Biochemist: The target is a DUF1805 domain-containing protein: MTETEVHLKGGIGRGIVIPAGPVNLVAVIAARGMVGCGAFDVDALQNFTYPAAKVKPASGPSIQTIDDLLAGTIKSANQAAAALGVREGQTGREALDLLSAN

The starting antibody Fv is: VH: QITLKESGPTLVKPTQTLTLTCTVSGFSVANYLVNWIRQPPGKALEWLGVIFLLGNTEYNAAFMSRLTITKDNSKNQVVLTMNNMDPVDTATYYCARALEKSSLFSLDYWGQGTLVTVSS VL: DIQMTQSPSSLSASVGDRVTITCKASQDVSNYLAWYQQKPGKAPKLLIYDASKLETGVPDRFSGSGYGTDFTFTISSLQPEDIATYFCQQSYSQPFTFGQGTKLEIK

Structure prediction before any mutation:
């Protein structure tokens, strides 16, 4: 597992990469919520009113790195994230910038 | 009881700036989305824009060059500012609360509206 | 912009009649469709959201159906207090657009 700093408009996010056999679980946690790869259950996180969204790859078959996630396209966002302005079609970076506001 | 009320001038001269204040009761603007909508006499409703929980905004592209929506959570107020008013902007202006629990933004409570006339 | 076209533009019906109003979107809006009632001099009131879900406190004689581009609003048994103008609204894509409205009168 690796953790890195991700510089966002509103502050520093935590980039997390967990190797899981043939794939990586990739996420960035910002001040108000997170963006993850397709393996994350954003609807389950809504049960905690935690803003969450997931991306699909902009290129290639999967999200493997933090850079892939930041360049990815938001595929879905839960209600808590949507209330902060996160929506389909944004990049992962754009969504994380919204989630980084204090 | 949930209420929204629009207040501000009812007559504005061409080129002037319109400022309308939406004062809400029964909920906090920190927890709900507020939209501005207008209805020109005899015409369909037009969505103007929305302010999200943390104060970021999205606007109808047709108006975004002259439209600003802001809010003050401590006063429970949302403010619409529209620059360079023209007689075609004569309309009833509404603020409305979005139903944030649905998959998209339905407007579950509306203010009574205020008619703004733009003429010399 | 997604254009919303309502029909009819007006209609007159008797108490107890079944009333049907349609709304067509120029593009697919999934189920992101709401119906509003507006009485003269009053603000709109939300009746139906997500195409078919009844807002809290709204009588069950009101209903909605549809998906994609074709939507229907129904009053199963018209009541005197239902005199109003009815509007559809899509919330799939900004700008969120409204139908022109349907004026309903009791004869």
């Amino acid at each position: 597992m690796t953790e890195t700093e991700v510089h966002l408009k509103g502050g520093i996010g935590r980039g997390i990469v967990i190797p899981a056999g043939p794939v990586n679980l990739v996420a960035v946690i910002a001040a108000r919520g997170m963006v993850g790869c397709g393996a994350f259950d954003v609807d389950a996180l809504q049960n905690f009113t935690y803003p969450a969204a997931k991306v699909k790859p902009a290129s290639g078959p999967s999200i493997q790195t933090i850079d892939d996630l930041l360049a990815g396209t938001i595929k879905s966002a839960n209600q808590a994230a949507a209330a902060l302005g996160v929506r389909e079609g944004q990049t992962g970076r754009e969504a994380l910038d919204l989630l980084s506001a204090n | 009881q949930i209420t929204l009320k629009e207040s501000g001038p009812t007559l504005v001269k061409p080129t002037q700036t319109l400022t309308l204040t939406c004062t809400v009761s029964g909920f906090s603007v920190a927890n709900y989305l507020v939209n501005w909508i207008r209805q020109p006499p005899g015409k369909a409703l037009e969505w103007l824009g929305v302010i999200f929980l943390l104060g970021n905004t999205e606007y109808n592209a047709a108006f975004m060059s002259r439209l600003t929506i802001t809010k003050d959570n401590s006063k429970n107020q949302v403010v619409l500012t529209m620059n360079n008013m023209d007689p075609v902007d004569t309309a009833t202006y509404y603020c409305a609360r979005a139903l944030e629990k649905s998959s998209l933004f339905s407007l579950d409570y509306w203010g009574q509206g205020t008619l703004v006339t733009v003429s010399s | 912009d997604i254009q919303m076209t309502q029909s009819p533009s007006s209609l007159s019906a008797s108490v107890g009649d079944r009333v049907t109003i349609t709304c067509k979107a120029s593009q697919d809006v999934s189920n992101y469709l709401a119906w509003y009632q507006q009485k003269p001099g009053k603000a709109p009131k939300l009746l139906i959201y997500d195409a078919s879900k009844l807002e809290t406190g709204v009588p069950d004689r009101f209903s909605g159906s549809g998906y994609g581009t074709d939507f229907t609003f129904t009053i199963s048994s018209l009541q005197p207090e239902d005199i109003a103008t009815y509007f559809c609204q899509q919330s799939y894509s900004q700008p969120f657009t409204f139908g022109q409205g349907t004026k309903l009168e009791i004869k």

Structural biologist: All the structures and binding effects here come from computation, not measurement.

Biochemist: Numbering each chain sequentially, is binding impaired by heavy-chain F52Q?

Structural biologist: Yes, severely, in the prediction. Phe52 in CDR-H2 rests against target Leu84 and Gly85; with glutamine, no reliable binding arrangement emerges. A polar amide probably cannot replace the ring's broad packing surface.

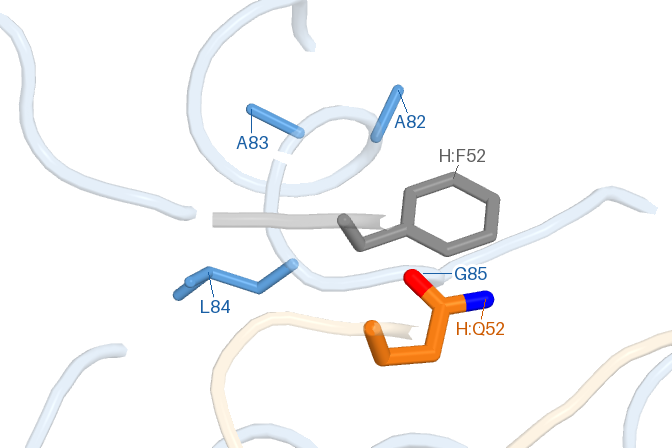
Heavy-chain F52Q, old side chain gray and new orange, with target Leu84 and Gly85 in blue. The close-ups each come from a single predicted structure, whose polar contacts are dashed; the discussion ignores those that don't recur across predictions.

Biochemist: Does heavy-chain L53M make a weaker binder?

Structural biologist: Yes, a far weaker one is predicted. Leu53 contacts target Ala83 and Leu84 and hydrogen-bonds to Ala83, backbone to backbone. The methionine variant cannot be confidently placed, so leucine's shape may help seat that backbone.

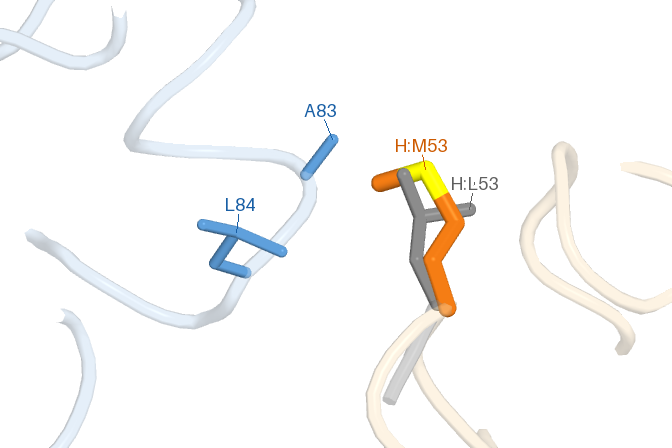
Heavy-chain L53M, overlaid on the earlier pose, beside target Ala83 and Leu84.

Biochemist: Does heavy-chain F52Q+N56M retain, exceed or fall short of the starting design's binding?

Structural biologist: It falls far short, as modelled. Asn56 originally hydrogen-bonds to target Leu84's backbone, which methionine's side chain cannot do. No dependable complex emerges, but F52Q alone does that too, leaving methionine's share unclear.

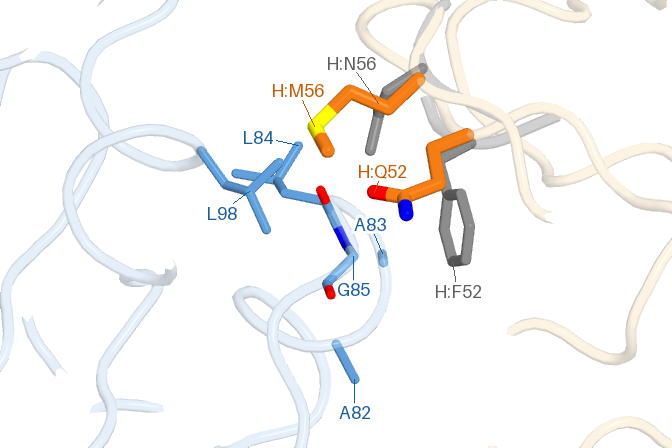
Heavy-chain F52Q+N56M, overlaid on the earlier pose, near target Leu84 and Gly85.

Biochemist: Is binding impaired by heavy-chain L53V+N56F?

Structural biologist: Yes, predicted binding drops sharply, and the pose becomes uncertain. Valine shortens the side chain that met target Ala83 and Leu84, while phenylalanine removes the hydrogen-bonding amide. Either could be responsible.

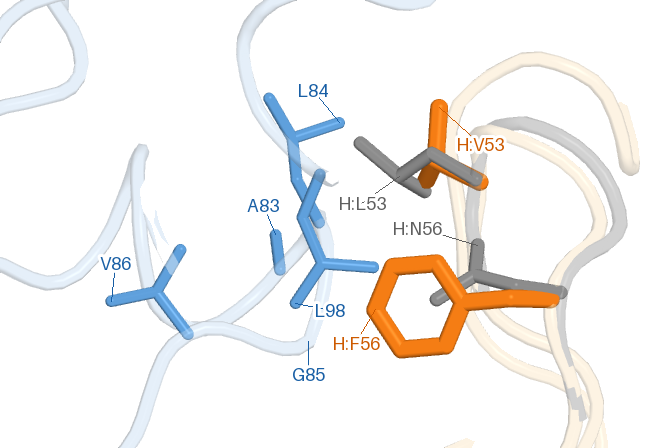
Heavy-chain L53V+N56F, overlaid on the earlier pose, near target Ala83, Leu84 and Gly85.

Biochemist: Does heavy-chain L33V weaken the binder?

Structural biologist: No, it is predicted to bind more strongly and becomes the incumbent, the design we build on. This CDR-H1 position still touches target Ala83, and now heavy-chain Phe52 does too, although heavy-chain Glu100 loses its backbone hydrogen bond to target Gln79. The smaller valine may let the target's helix settle closer.

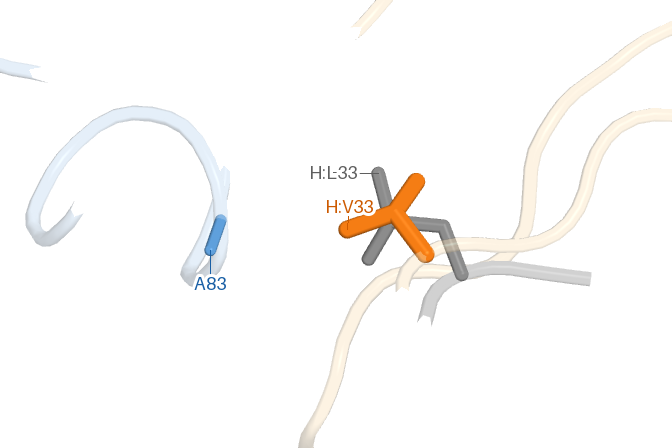
Heavy-chain L33V beside target Ala83.

Biochemist: How does heavy-chain N56T compare with that incumbent?

Structural biologist: Its computed binding falls far short, with no trustworthy placement. Threonine is polar but shorter than asparagine, and probably cannot reach target Leu84's backbone.

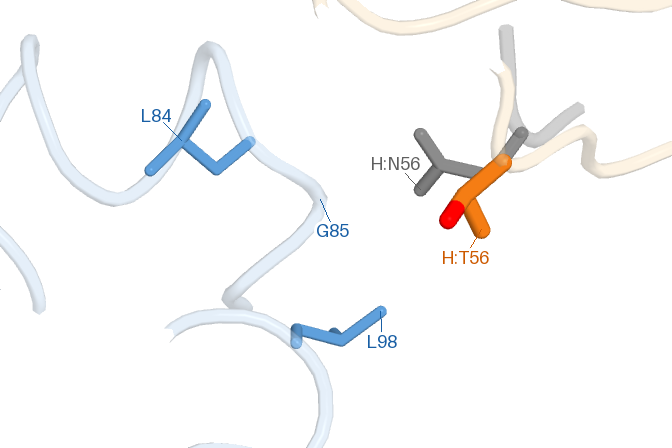
Heavy-chain N56T near target Leu84, Gly85 and Leu98.

Biochemist: Is binding impaired by light-chain Q94S?

Structural biologist: No, predicted binding is roughly preserved, and the incumbent stays. Gln94 in CDR-L3 only grazes target Arg87, and serine makes no lasting contact. Heavy-chain Phe105 gains contact with Arg87 while heavy-chain Lys101 loses a backbone hydrogen bond to target Gln79, perhaps an even trade.

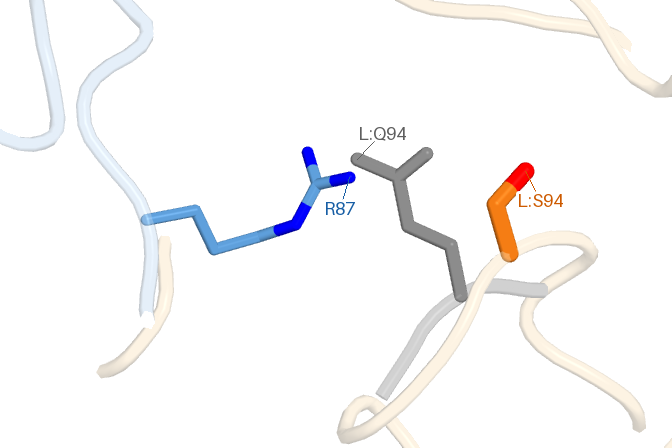
Light-chain Q94S near target Arg87.

Biochemist: Does heavy-chain E100K make a weaker binder?

Structural biologist: No, modelled binding is essentially unchanged, so glutamate stays. In CDR-H3, lysine leans on target Gln79, which glutamate only brushed, but the heavy-chain Lys101 backbone bond is lost again. Charge seems to matter little here.

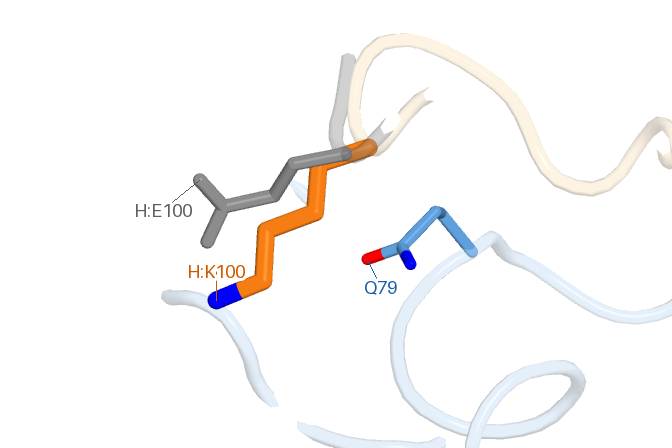
Heavy-chain E100K beside target Gln79.

Biochemist: Does heavy-chain S103P + light-chain Q94S match, exceed or trail the incumbent?

Structural biologist: It exceeds it in the prediction, and both mutations carry forward. Ser103 skimmed target Gln79, whereas proline sits against target Asn78. Light-chain Ser94 grazes target Arg87, light-chain Phe96 gains packing there, and the heavy-chain Lys101 bond goes. Since Q94S alone was neutral, proline probably drives the gain, perhaps by stiffening CDR-H3.

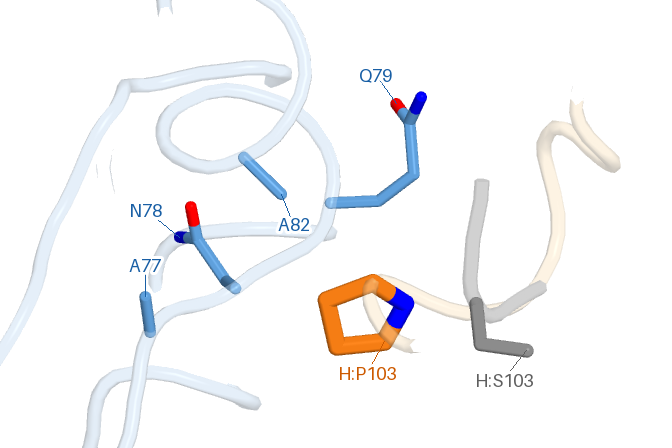
Heavy-chain S103P near target Asn78 and Gln79.

Biochemist: Is binding impaired by heavy-chain F105L?

Structural biologist: Not at all; predicted binding is enhanced, and leucine is kept. The CDR-H3 phenylalanine made only glancing contact with target Ala82 and Arg87. Leucine nestles against Ala82, apparently fitting that small helical residue better than a flat ring does.

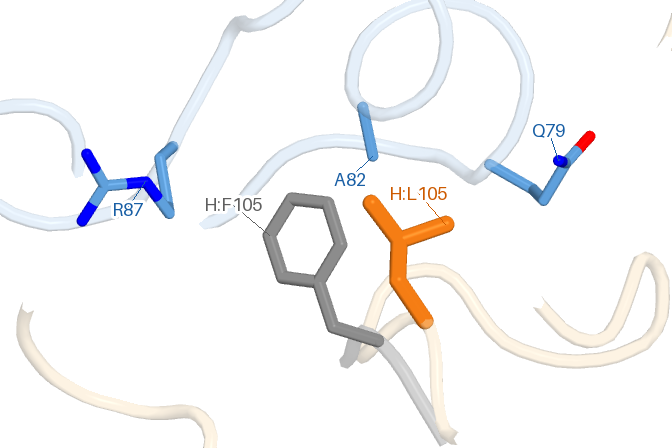
Heavy-chain F105L near target Ala82 and Arg87.

Biochemist: Does heavy-chain V33L+F52L weaken the binder?

Structural biologist: Yes, greatly, by prediction, leaving no convincing pose. Both original residues touched target Ala83, with Phe52 also covering Leu84 and Gly85. Leucine was already the poorer choice at 33, and losing the ring may compound that, but this step cannot separate them.

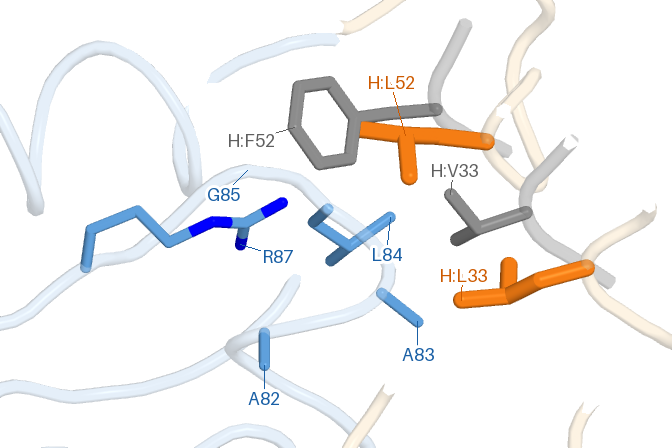
Heavy-chain V33L+F52L near target Ala83, Leu84 and Gly85.

Biochemist: Does light-chain Y32F retain the incumbent's binding?

Structural biologist: It falls short, as computed. Tyr32 in CDR-L1 hydrogen-bonds to target Glu88. Phenylalanine still touches that glutamate, but lacks the hydroxyl that suits a carboxylate, which likely explains the loss.

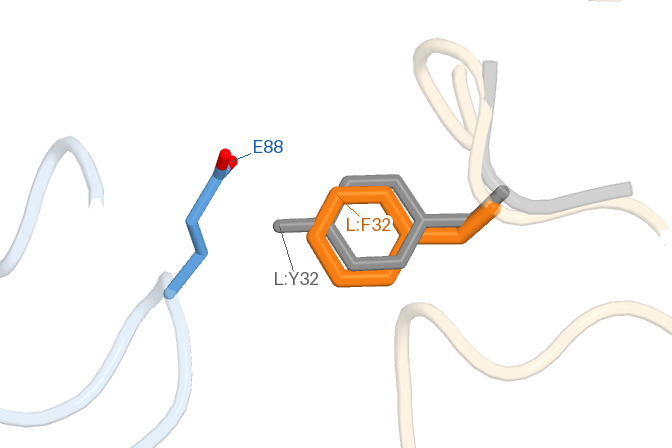
Light-chain Y32F beside target Glu88.

Biochemist: Is binding impaired by heavy-chain F52Y+L104S?

Structural biologist: No, modelled binding improves, giving a new incumbent. Tyrosine keeps the ring against target Ala83, Leu84 and Gly85 and adds a hydrogen bond to Arg87. Neither residue at 104 engages the target consistently. The new bond is a plausible cause, but neither mutation is tested alone.

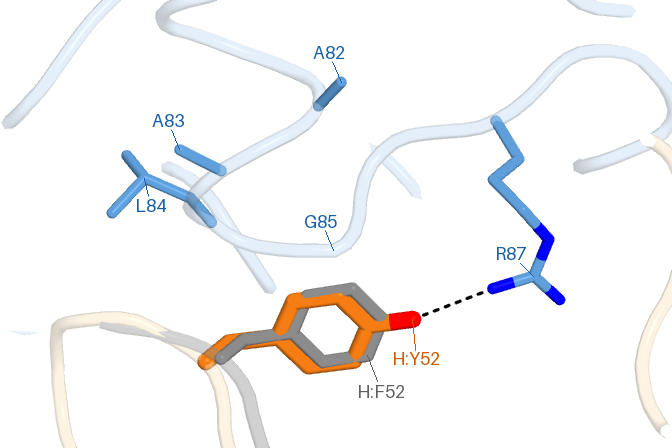
Heavy-chain F52Y near target Ala83, Leu84, Gly85 and Arg87.

Biochemist: Does heavy-chain E100R+P103T make a weaker binder?

Structural biologist: Yes, weaker in the prediction. Arginine turns a faint contact with target Gln79 into a hydrogen bond, and threonine keeps proline's contacts with target Asn78 and Gln79. However, light-chain Tyr32 loses its bond to target Glu88. That or a looser loop may contribute; neither mutation can be singled out.

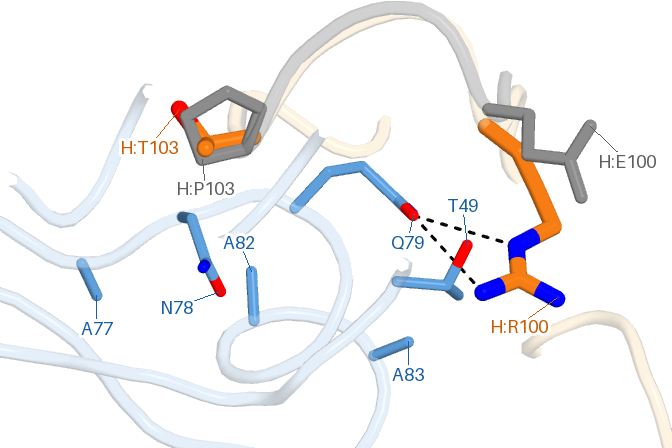
Heavy-chain E100R+P103T near target Asn78 and Gln79.

Biochemist: Does heavy-chain Y52F+L54Y retain, exceed or fall short of the incumbent's binding?

Structural biologist: It retains about the same predicted binding, so the incumbent stands. Position 52 loses its bond to target Arg87, and position 54 keeps target Arg32 and Leu84 but leaves Ala101. The light-chain Tyr32 bond also disappears. The contacts don't explain why these losses are tolerated.

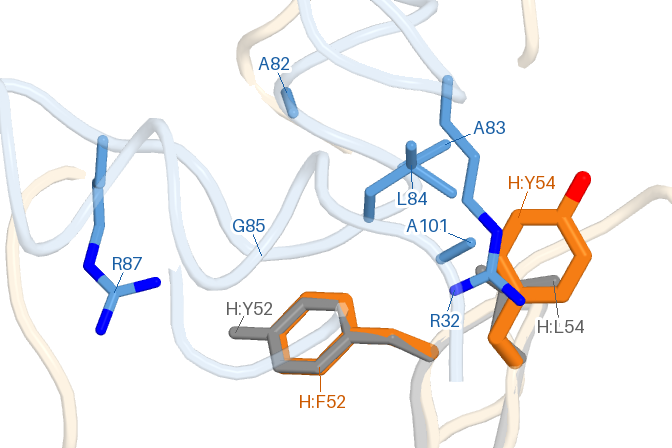
Heavy-chain Y52F+L54Y near target Arg32, Leu84, Arg87 and Ala101.

Biochemist: Which design ranks highest overall?

Structural biologist: The one with heavy-chain L33V+F52Y+S103P+L104S+F105L and light-chain Q94S. It has a confidently modelled interface and is predicted to bind far better than the start: VH: QITLKESGPTLVKPTQTLTLTCTVSGFSVANYVVNWIRQPPGKALEWLGVIYLLGNTEYNAAFMSRLTITKDNSKNQVVLTMNNMDPVDTATYYCARALEKSPSLSLDYWGQGTLVTVSS VL: DIQMTQSPSSLSASVGDRVTITCKASQDVSNYLAWYQQKPGKAPKLLIYDASKLETGVPDRFSGSGYGTDFTFTISSLQPEDIATYFCQQSYSSPFTFGQGTKLEIK

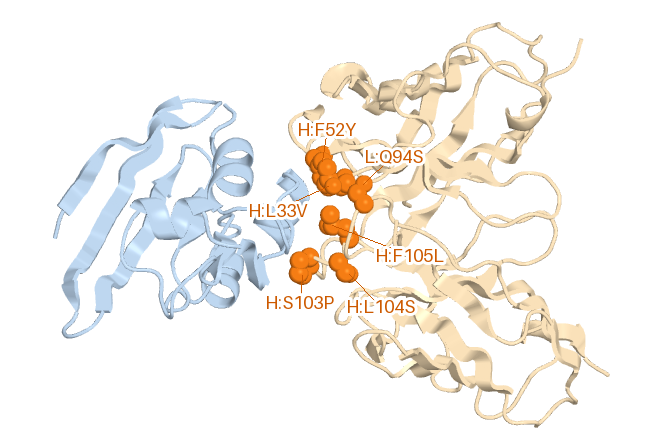
The final complex, target pale blue and binder pale orange, with side chains that differ from the start as orange spheres.

Biochemist: What does this target want from a binder?

Structural biologist: The predictions favor a heavy-chain CDR-H2 fitted around target Ala83 through Gly85: an aromatic ring at 52, leucine at 53, and asparagine at 56 to bond with the target's backbone. Position 54 seems more accommodating, and heavy-chain Glu58 forms a salt bridge with target Arg87.

Around that core, they favor compact nonpolar heavy-chain residues: Val33 on target Ala83, Leu105 on Ala82, and Pro103 on Asn78 and Gln79. Light-chain Tyr32 offers its hydroxyl to target Glu88, while light-chain Tyr92 and Phe96 lie against Glu88 and Arg87 respectively.

They argue against removing the ring at heavy-chain 52, and against swaps that look mild but alter a shape or hydrogen-bonding group at the interface, namely heavy-chain L53M and N56T and light-chain Y32F.